Designing a Minibinder Against a Bacteroidota Nucleotidyltransferase

An arginine stood out on this helical face of a Bacteroidota nucleotidyltransferase: its long side chain offered both a surface to pack against and a charge to pair with. The binder was a helical protein of 90 residues. All structures and binding changes described here were predicted by computation, and none was observed experimentally.

Target sequence: MANEDIRWIQRFNNYRKALARLGEAVALAEERDLSDLEQQGLIQGFEFTFDLAWKTLQDYLRHHNRPNDNGGPNVIITQALEDGIIKGEEAWKAMKKSRDLTSHSYDGETADDIAENILDTYHDLFIQLETRLQLEKINEEKNLFNPNDTE

Starting binder sequence: SDDEAVEELYRALVRAAAEGSPDVRDLALALLDKLSDILERYGDDFGAIIENDADMLDEMDPKMIVNFAGFYLMLFRIRLERARAARRRR

Co-folded model of the target and the binder:
């Protein structure tokens, strides 16, 4: 099975694209204050990237026949924490809460808090996930090319 | 103006998503094409980025498509501001 045919890797490639674009917005926010429109875009980028993150984890868990692979983000994130694919339970729970808040109308104070947390915490969580899944993608490639190496 | 055309496309996209229209993906692509065309005049590589990233739309529900579009519109505005500033330094 070619690497690009594996479902979680296909979605992971899209996740990496989204994260790269989010990093551009984060870098801008470190240079200067964002306008209201720029902040709206940053939060939209966070929403988009978060949705890809948990759906990538869902596809990963399904690929590896893990339990609880057919639930919403809370179920998937909980299983990923138990399996050690992600770490930082309180930070991930806080991020999920922020995502829920963005699904509804929210005021400027809430938007400011979410934007600040994206810059301070959530972007780093996404990078940590990318790093871990990139390692898992490399391990998947090794198994395809060298089936005799470890199992 | 270019600003008005971009804003009209984005509003149409948001409206289509809220109404459950089948046109959401095509409106998103039209918006992205417009952004690419504008920045191409400045030699910016945004069009190549969009071409690489646009197949993500195939896996998105309408709300994700709106968030994708709003995010890329922000990136477009940042790049356009920088490109215009660079020309003004001459």
């Amino acid at each position: 099975m070619a690497n690009e045919d594996i479902r979680w890797i296909q979605r992971f490639n899209n996740y990496r694209k989204a994260l790269a674009r989010l990093g551009e917005a984060v870098a801008l926010a470190e240079e200067r204050d964002l306008s209201d429109l720029e902040q709206q875009g940053l939060i939209q980028g966070f929403e988009f990237t978060f949705d890809l993150a948990w759906k990538t984890l869902q596809d990963y868990l399904r690929h590896h026949n893990r339990p609880n692979d057919n639930g919403g983000p809370n179920v998937i994130i909980t299983q990923a924490l138990e399996d050690g694919i992600i770490k930082g339970e309180e930070a991930w729970k806080a991020m999920k809460k922020s995502r829920d808040l963005t699904s509804h109308s929210y005021d400027g104070e809430t938007a400011d808090d979410i934007a600040e947390n994206i810059l301070d915490t959530y972007h780093d969580l996404f990078i940590q996930l990318e790093t871990r899944l990139q390692l898992e993608k490399i391990n998947e490639e090794k198994n395809l090319f060298n089936p005799n190496d470890t199992e | 103006s270019d600003d008005e055309a971009v804003e009209e496309l984005y509003r149409a996209l948001v409206r289509a998503a809220a109404e459950g229209s089948p046109d959401v993906r095509d409106l998103a692509l039209a918006l992205l094409d417009k952004l690419s065309d504008i920045l191409e005049r400045y030699g910016d590589d945004f069009g190549a980025i969009i071409e690489n990233d646009a197949d993500m739309l195939d896996e998105m529900d309408p709300k994700m498509i709106v968030n994708f579009a709003g995010f890329y519109l922000m990136l477009f505005r940042i790049r356009l501001e920088r490109a215009r500033a660079a020309r003004r330094r001459r």

That arginine, target Arg21, met binder Ile49 and Asp53 from helix 3 and Phe71, Tyr72 and Leu75 from helix 4. Target Phe48 lay against binder Met56, Met60, Met64 and Phe68. Each candidate carried changes to the parent, meaning the best binder so far.

1. With N67L+Y72A, the binder was predicted to bind far less tightly. Its Leu67 still lay against target Gln44 and Glu47, but Ala72 gave up the tyrosine's packing on target Arg21, and helix 3 lost contacts with target Lys17. The missing ring was a plausible cause.

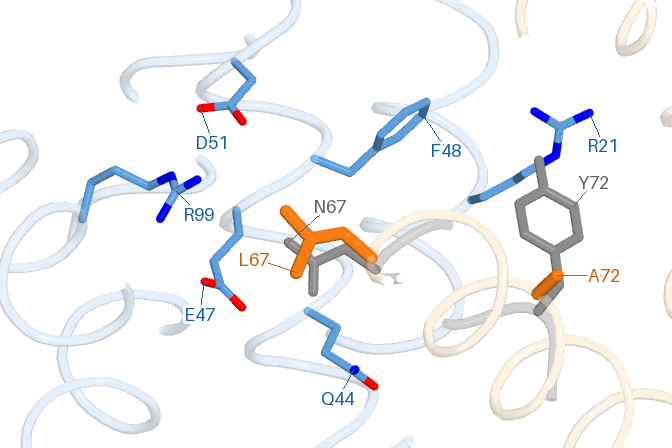
N67L+Y72A near target Arg21, Gln44 and Glu47, with old side chains gray, new ones orange and target residues blue. In every panel, a dashed line is a polar contact in that particular model; the text counts only contacts that most of the models share.

2. All told, the F71W+I78W candidate was computed to bind far more weakly. Binder Trp71 kept target Arg21 but exchanged Leu22 and Gly45 for Gly41, while binder Trp78 stayed on target Leu28. Tryptophan may have been too bulky for the space that phenylalanine had filled.

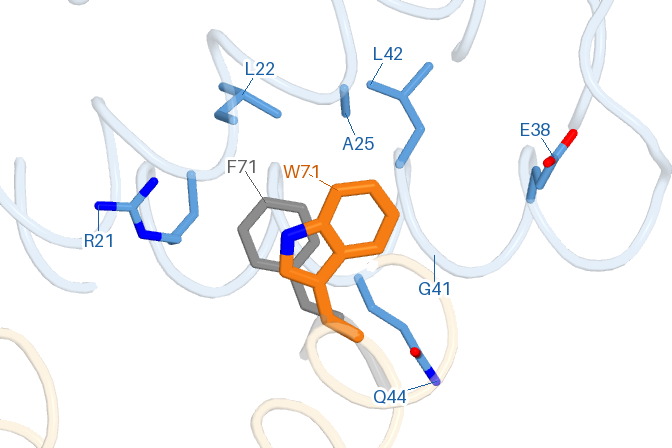
F71W among target Arg21, Leu22 and Gly41.

3. Relative to the parent, Y72W+M74I made a far poorer predicted binder. Binder Tyr72 had touched target Arg21, and binder Met74 had spanned target Ala25, Glu38, Gly41 and Leu42. The candidate could not be placed reliably on the target, so no new contacts explained the loss.

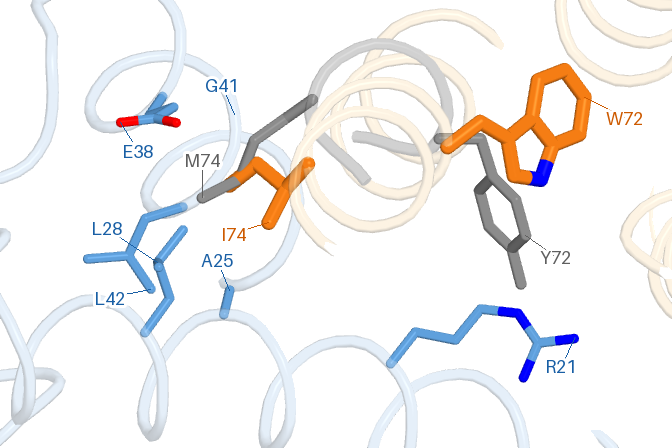
Y72W+M74I near target Arg21, Ala25 and Leu42.

4. For E81D+R82Y, on helix 4, predicted binding roughly held, and the parent was kept. The salt bridges from binder Glu81 to target Arg32 and from binder Arg82 to target Glu31 both disappeared, suggesting that these peripheral pairs contributed little.

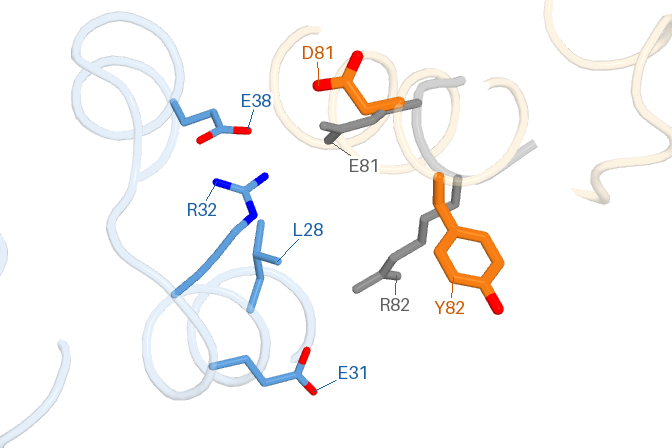
E81D+R82Y near target Glu31, Arg32 and Glu38.

5. Modeling suggested that, upon N67Q+L75V, the binder lost affinity. Its longer Gln67 only grazed target Gln44, Glu47 and Arg99, and its Tyr10 lost a hydrogen bond to target Gln44. Binder Val75 still touched target Arg21. Looser packing around Gln44 may have contributed.

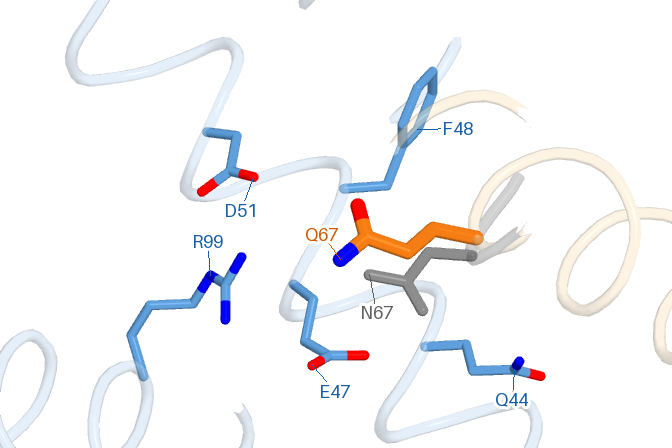
N67Q near target Gln44, Glu47 and Arg99.

6. With M56Y+M74P, the binder was expected to bind much less tightly. Its Tyr56 kept target Asn14 and Phe48 but lost Lys17, and its Pro74 no longer reached target Ala25 or Leu42. Proline also lacks a backbone amide hydrogen and may have distorted helix 4.

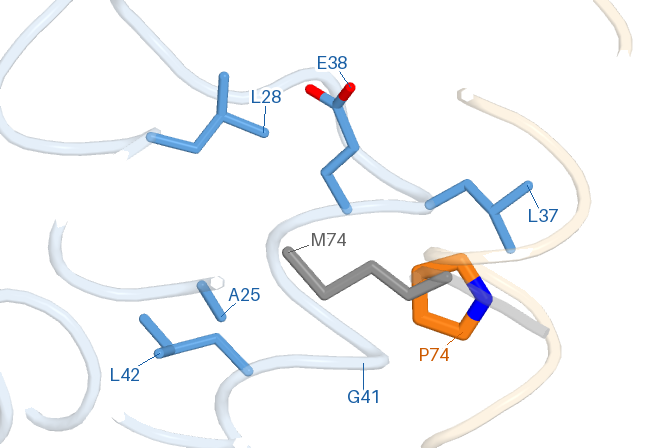
M74P among target Ala25, Glu38, Gly41 and Leu42.

7. Overall, the F68M+M74F candidate was predicted to bind more strongly, and it became the parent. Binder Met68 preserved the contact with target Phe48. Binder Phe74 covered target Ala25, Glu38 and Gly41, reaching Leu28 in place of Leu42. Alanine and glycine leave a hollow on a helix surface that a flat ring might fill well, although neither change was tested alone.

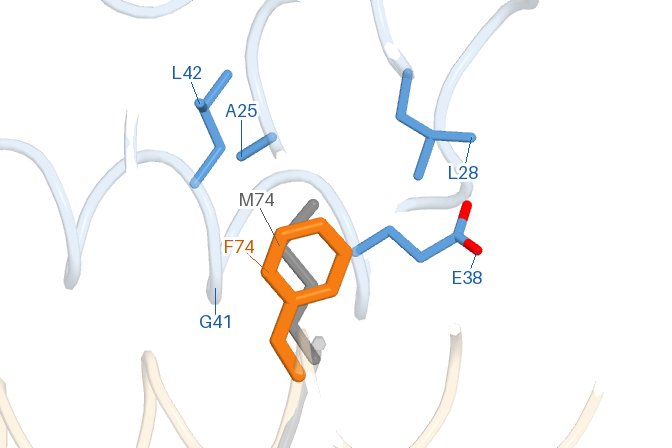
M74F among target Ala25, Leu28, Glu38 and Gly41.

8. Compared with that parent, K63I+I78V gave a better predicted binder, and both changes were carried forward. On helix 4, Lys63 had made no stable contact, whereas Ile63 brushed target Arg99. The smaller binder Val78 still met target Leu28. Removing a positive charge near an arginine may have helped, as may new packing of binder Phe71 against target Ala25.

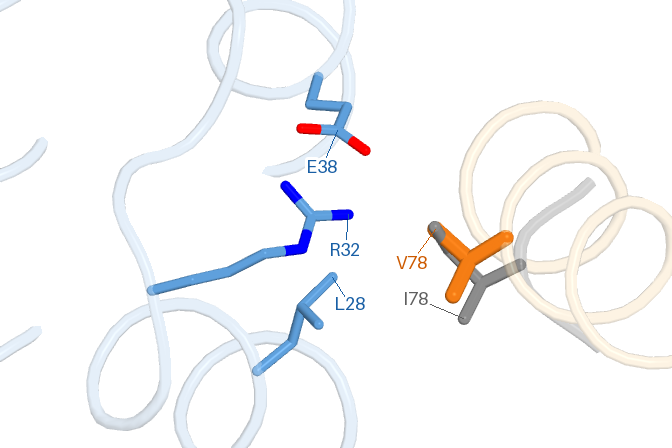
I78V near target Leu28, Arg32 and Glu38.

9. In the case of L75A+R82H, computed binding worsened greatly. Binder Leu75 had rested on target Arg21, Glu24 and Ala25, and alanine held none of them. Binder His82 lost the salt bridge to target Glu31. Candidate 4 had tolerated losing that bridge, making the missing leucine the likelier cause.

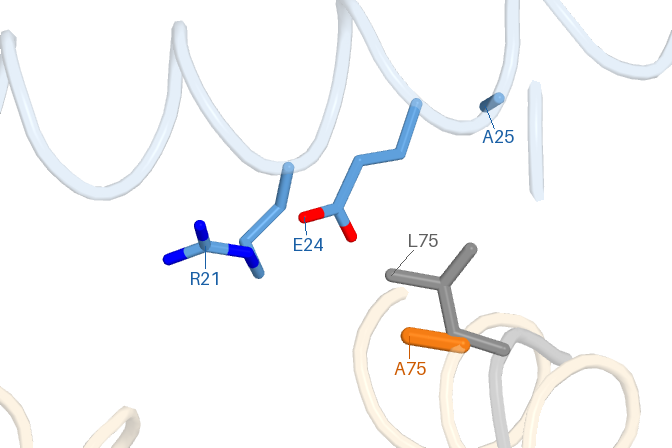
L75A near target Arg21, Glu24 and Ala25.

10. Modeling indicated that, with I49D+F71L, the binder roughly retained its affinity, and the parent stayed. Binder Asp49 replaced packing on target Arg21 with a salt bridge. Binder Leu71 kept target Arg21 and Gly45 but lost Leu22, Ala25 and Gln44. The bridge and new hydrogen bonds to target Gln44 and Glu47 may have offset the reduced packing.

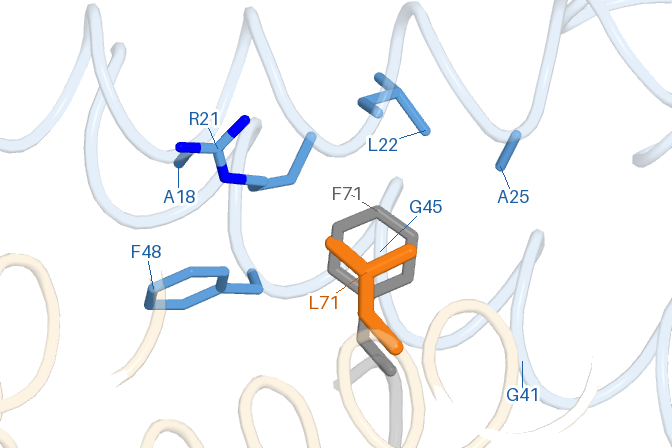
F71L among target Arg21, Leu22, Ala25 and Gly45.

11. With I49D+N67L, the binder was predicted to bind about as tightly, and neither change was kept. Its Asp49 again paired with target Arg21, and its Leu67 added target Phe48, but its Leu75 slipped from target Glu24 and Ala25. The tolerance of N67L here pointed toward Y72A as the problem in candidate 1, although the parents differed.

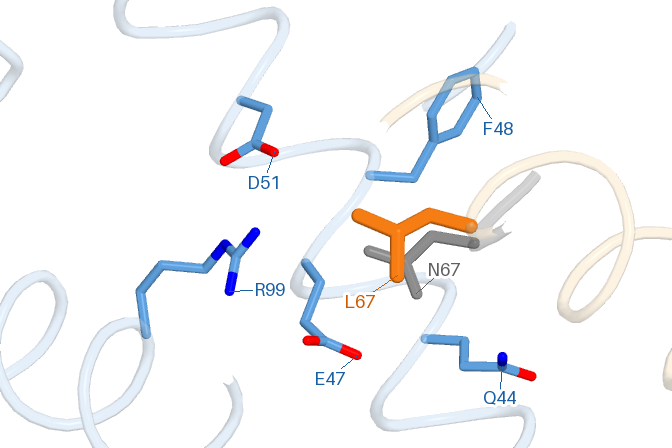
N67L near target Glu47 and Phe48.

12. All told, the M64E+F71E candidate was computed to bind far more weakly, with no dependable bound arrangement. Binder Met64 had lain against target Asp51, Leu52 and Lys55, and binder Phe71 among target Arg21, Leu22, Ala25, Gln44 and Gly45. Burying carboxylates in either place would probably have been costly, since charged groups prefer water.

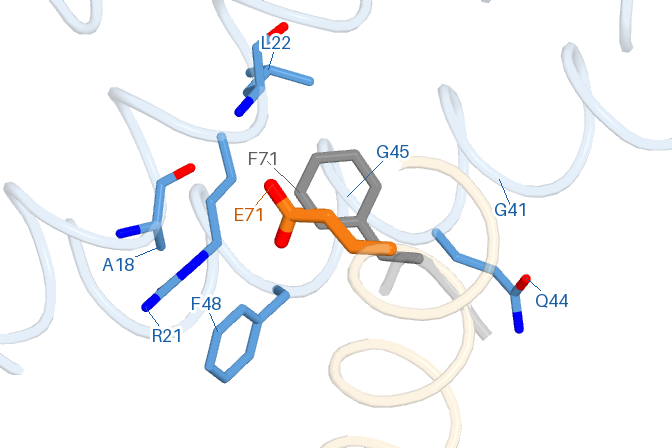
F71E among target Arg21, Leu22 and Gly45.

13. Relative to the parent, N52E+M60L made a better predicted binder, which became the new parent. On helix 3, Glu52 only skimmed target Lys17, with which the asparagine had made a backbone hydrogen bond. Binder Leu60, in the following loop, sat against target Phe48 as methionine had. These contacts did not explain the gain.

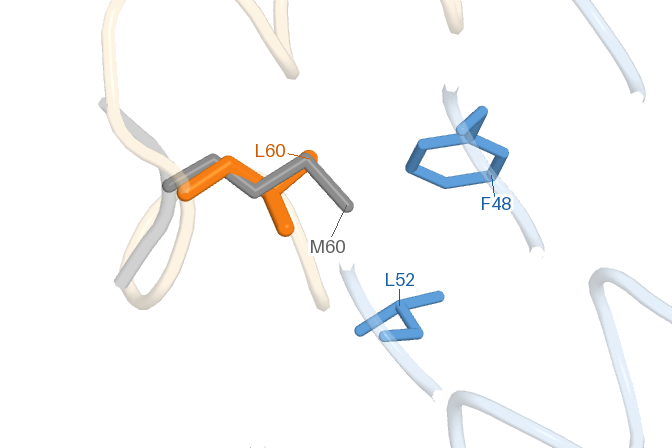
M60L near target Phe48 and Leu52.

14. For L60Q+F74P, predicted binding worsened sharply. The binder's polar Gln60 let go of target Phe48, and its Pro74 kept target Glu38 and Gly41 while losing Ala25, Leu28 and Leu42. Thinner hydrophobic packing in both regions probably mattered, and proline again risked disturbing the helix.

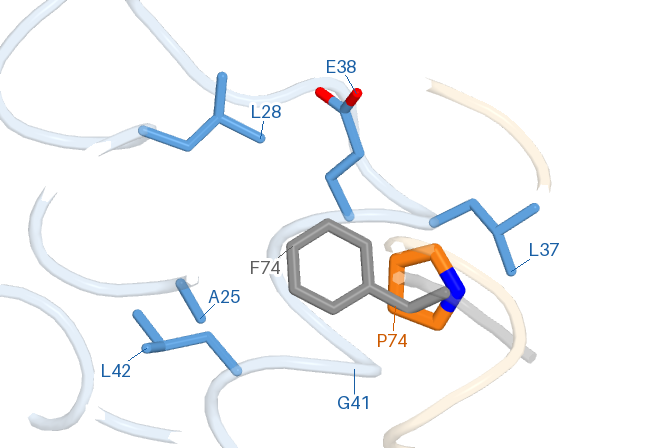
F74P among target Ala25, Leu28, Gly41 and Leu42.

15. Modeling suggested that, upon L60E+F74R, the binder lost much of its affinity. Its Glu60 left target Phe48, and its Arg74 abandoned most of the phenylalanine's contacts, keeping target Gly41 and hydrogen-bonding to Gln40. New salt bridges to target Arg21 and Lys55 apparently could not replace the nonpolar packing.

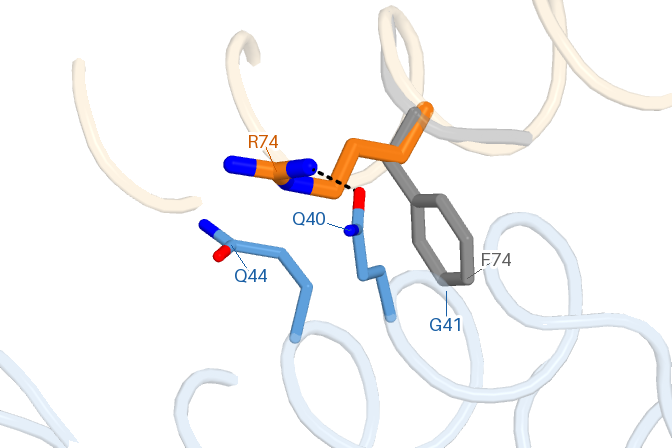
F74R near target Gln40, Gly41 and Gln44, with the old binder laid onto the new pose.

16. With L60Y+F74K, the binder was expected to bind far less tightly. Its Tyr60 kept target Phe48 and added Leu52, while its Lys74 turned toward target Leu37 and Gln44, away from Ala25, Leu28 and Leu42. Because the loop contact survived, losing the binder's Phe74 seemed the likelier cause.

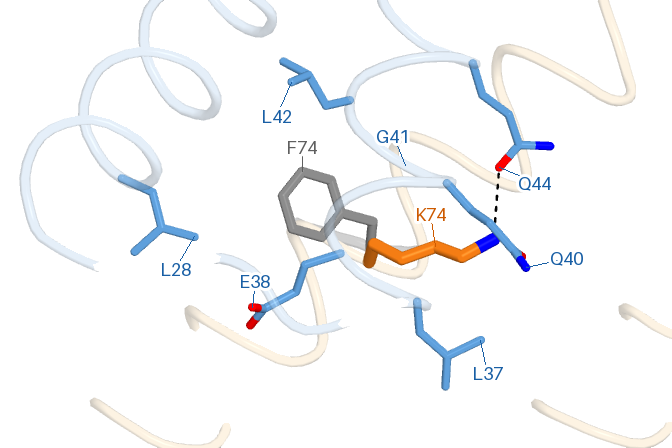
F74K near target Leu37, Gly41 and Gln44.

17. Overall, the M64L+F71K candidate was predicted to bind much more weakly, and its placement was too uncertain to read contacts from. Leucine kept binder position 64 nonpolar, whereas lysine at 71 would have put a positive charge into a largely hydrophobic site beside target Arg21, plausibly the more damaging change.

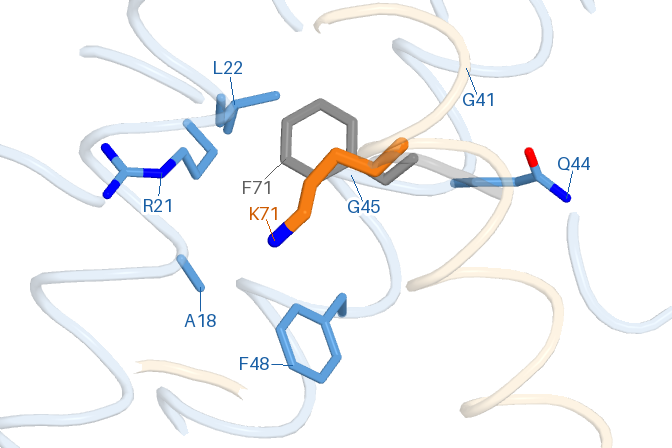
F71K among target Arg21, Leu22 and Gly45.

The best design was candidate 13, carrying N52E+M60L+K63I+F68M+M74F+I78V. It was predicted to bind far better than the starting binder, through a confidently modeled interface.

Final binder sequence: SDDEAVEELYRALVRAAAEGSPDVRDLALALLDKLSDILERYGDDFGAIIEEDADMLDELDPIMIVNMAGFYLFLFRVRLERARAARRRR

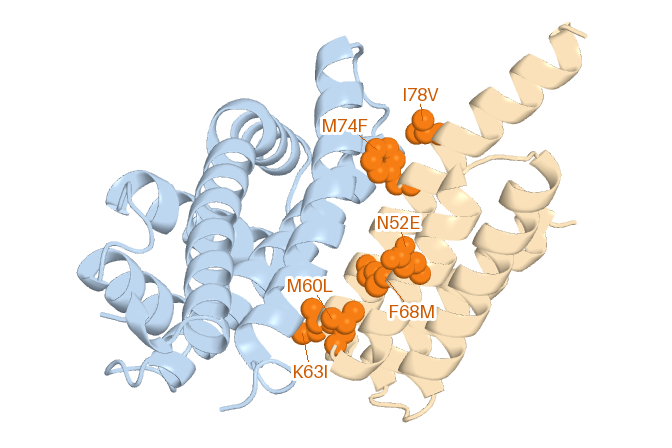
The final complex, with the target pale blue, the binder pale orange and side chains that differ from the start as orange spheres.

The predictions favored a hydrophobic face on binder helix 4: Phe71 over target Leu22 and Gly45, Phe74 among target Ala25, Leu28 and Gly41, and Tyr72 and Leu75 against target Arg21. Valine sufficed at binder position 78, and leucine was tolerated at 71 alongside I49D. Around target Phe48 they favored the binder's nonpolar Met56, Leu60 and Met68, with Met64 and an uncharged Ile63 nearby. Peripheral salt bridges appeared dispensable.

They disfavored charges at binder positions 71 and 74, tryptophan at 71, proline at 74, and alanine at 72 or 75. Because changes always came in pairs, each of these preferences remained an inference.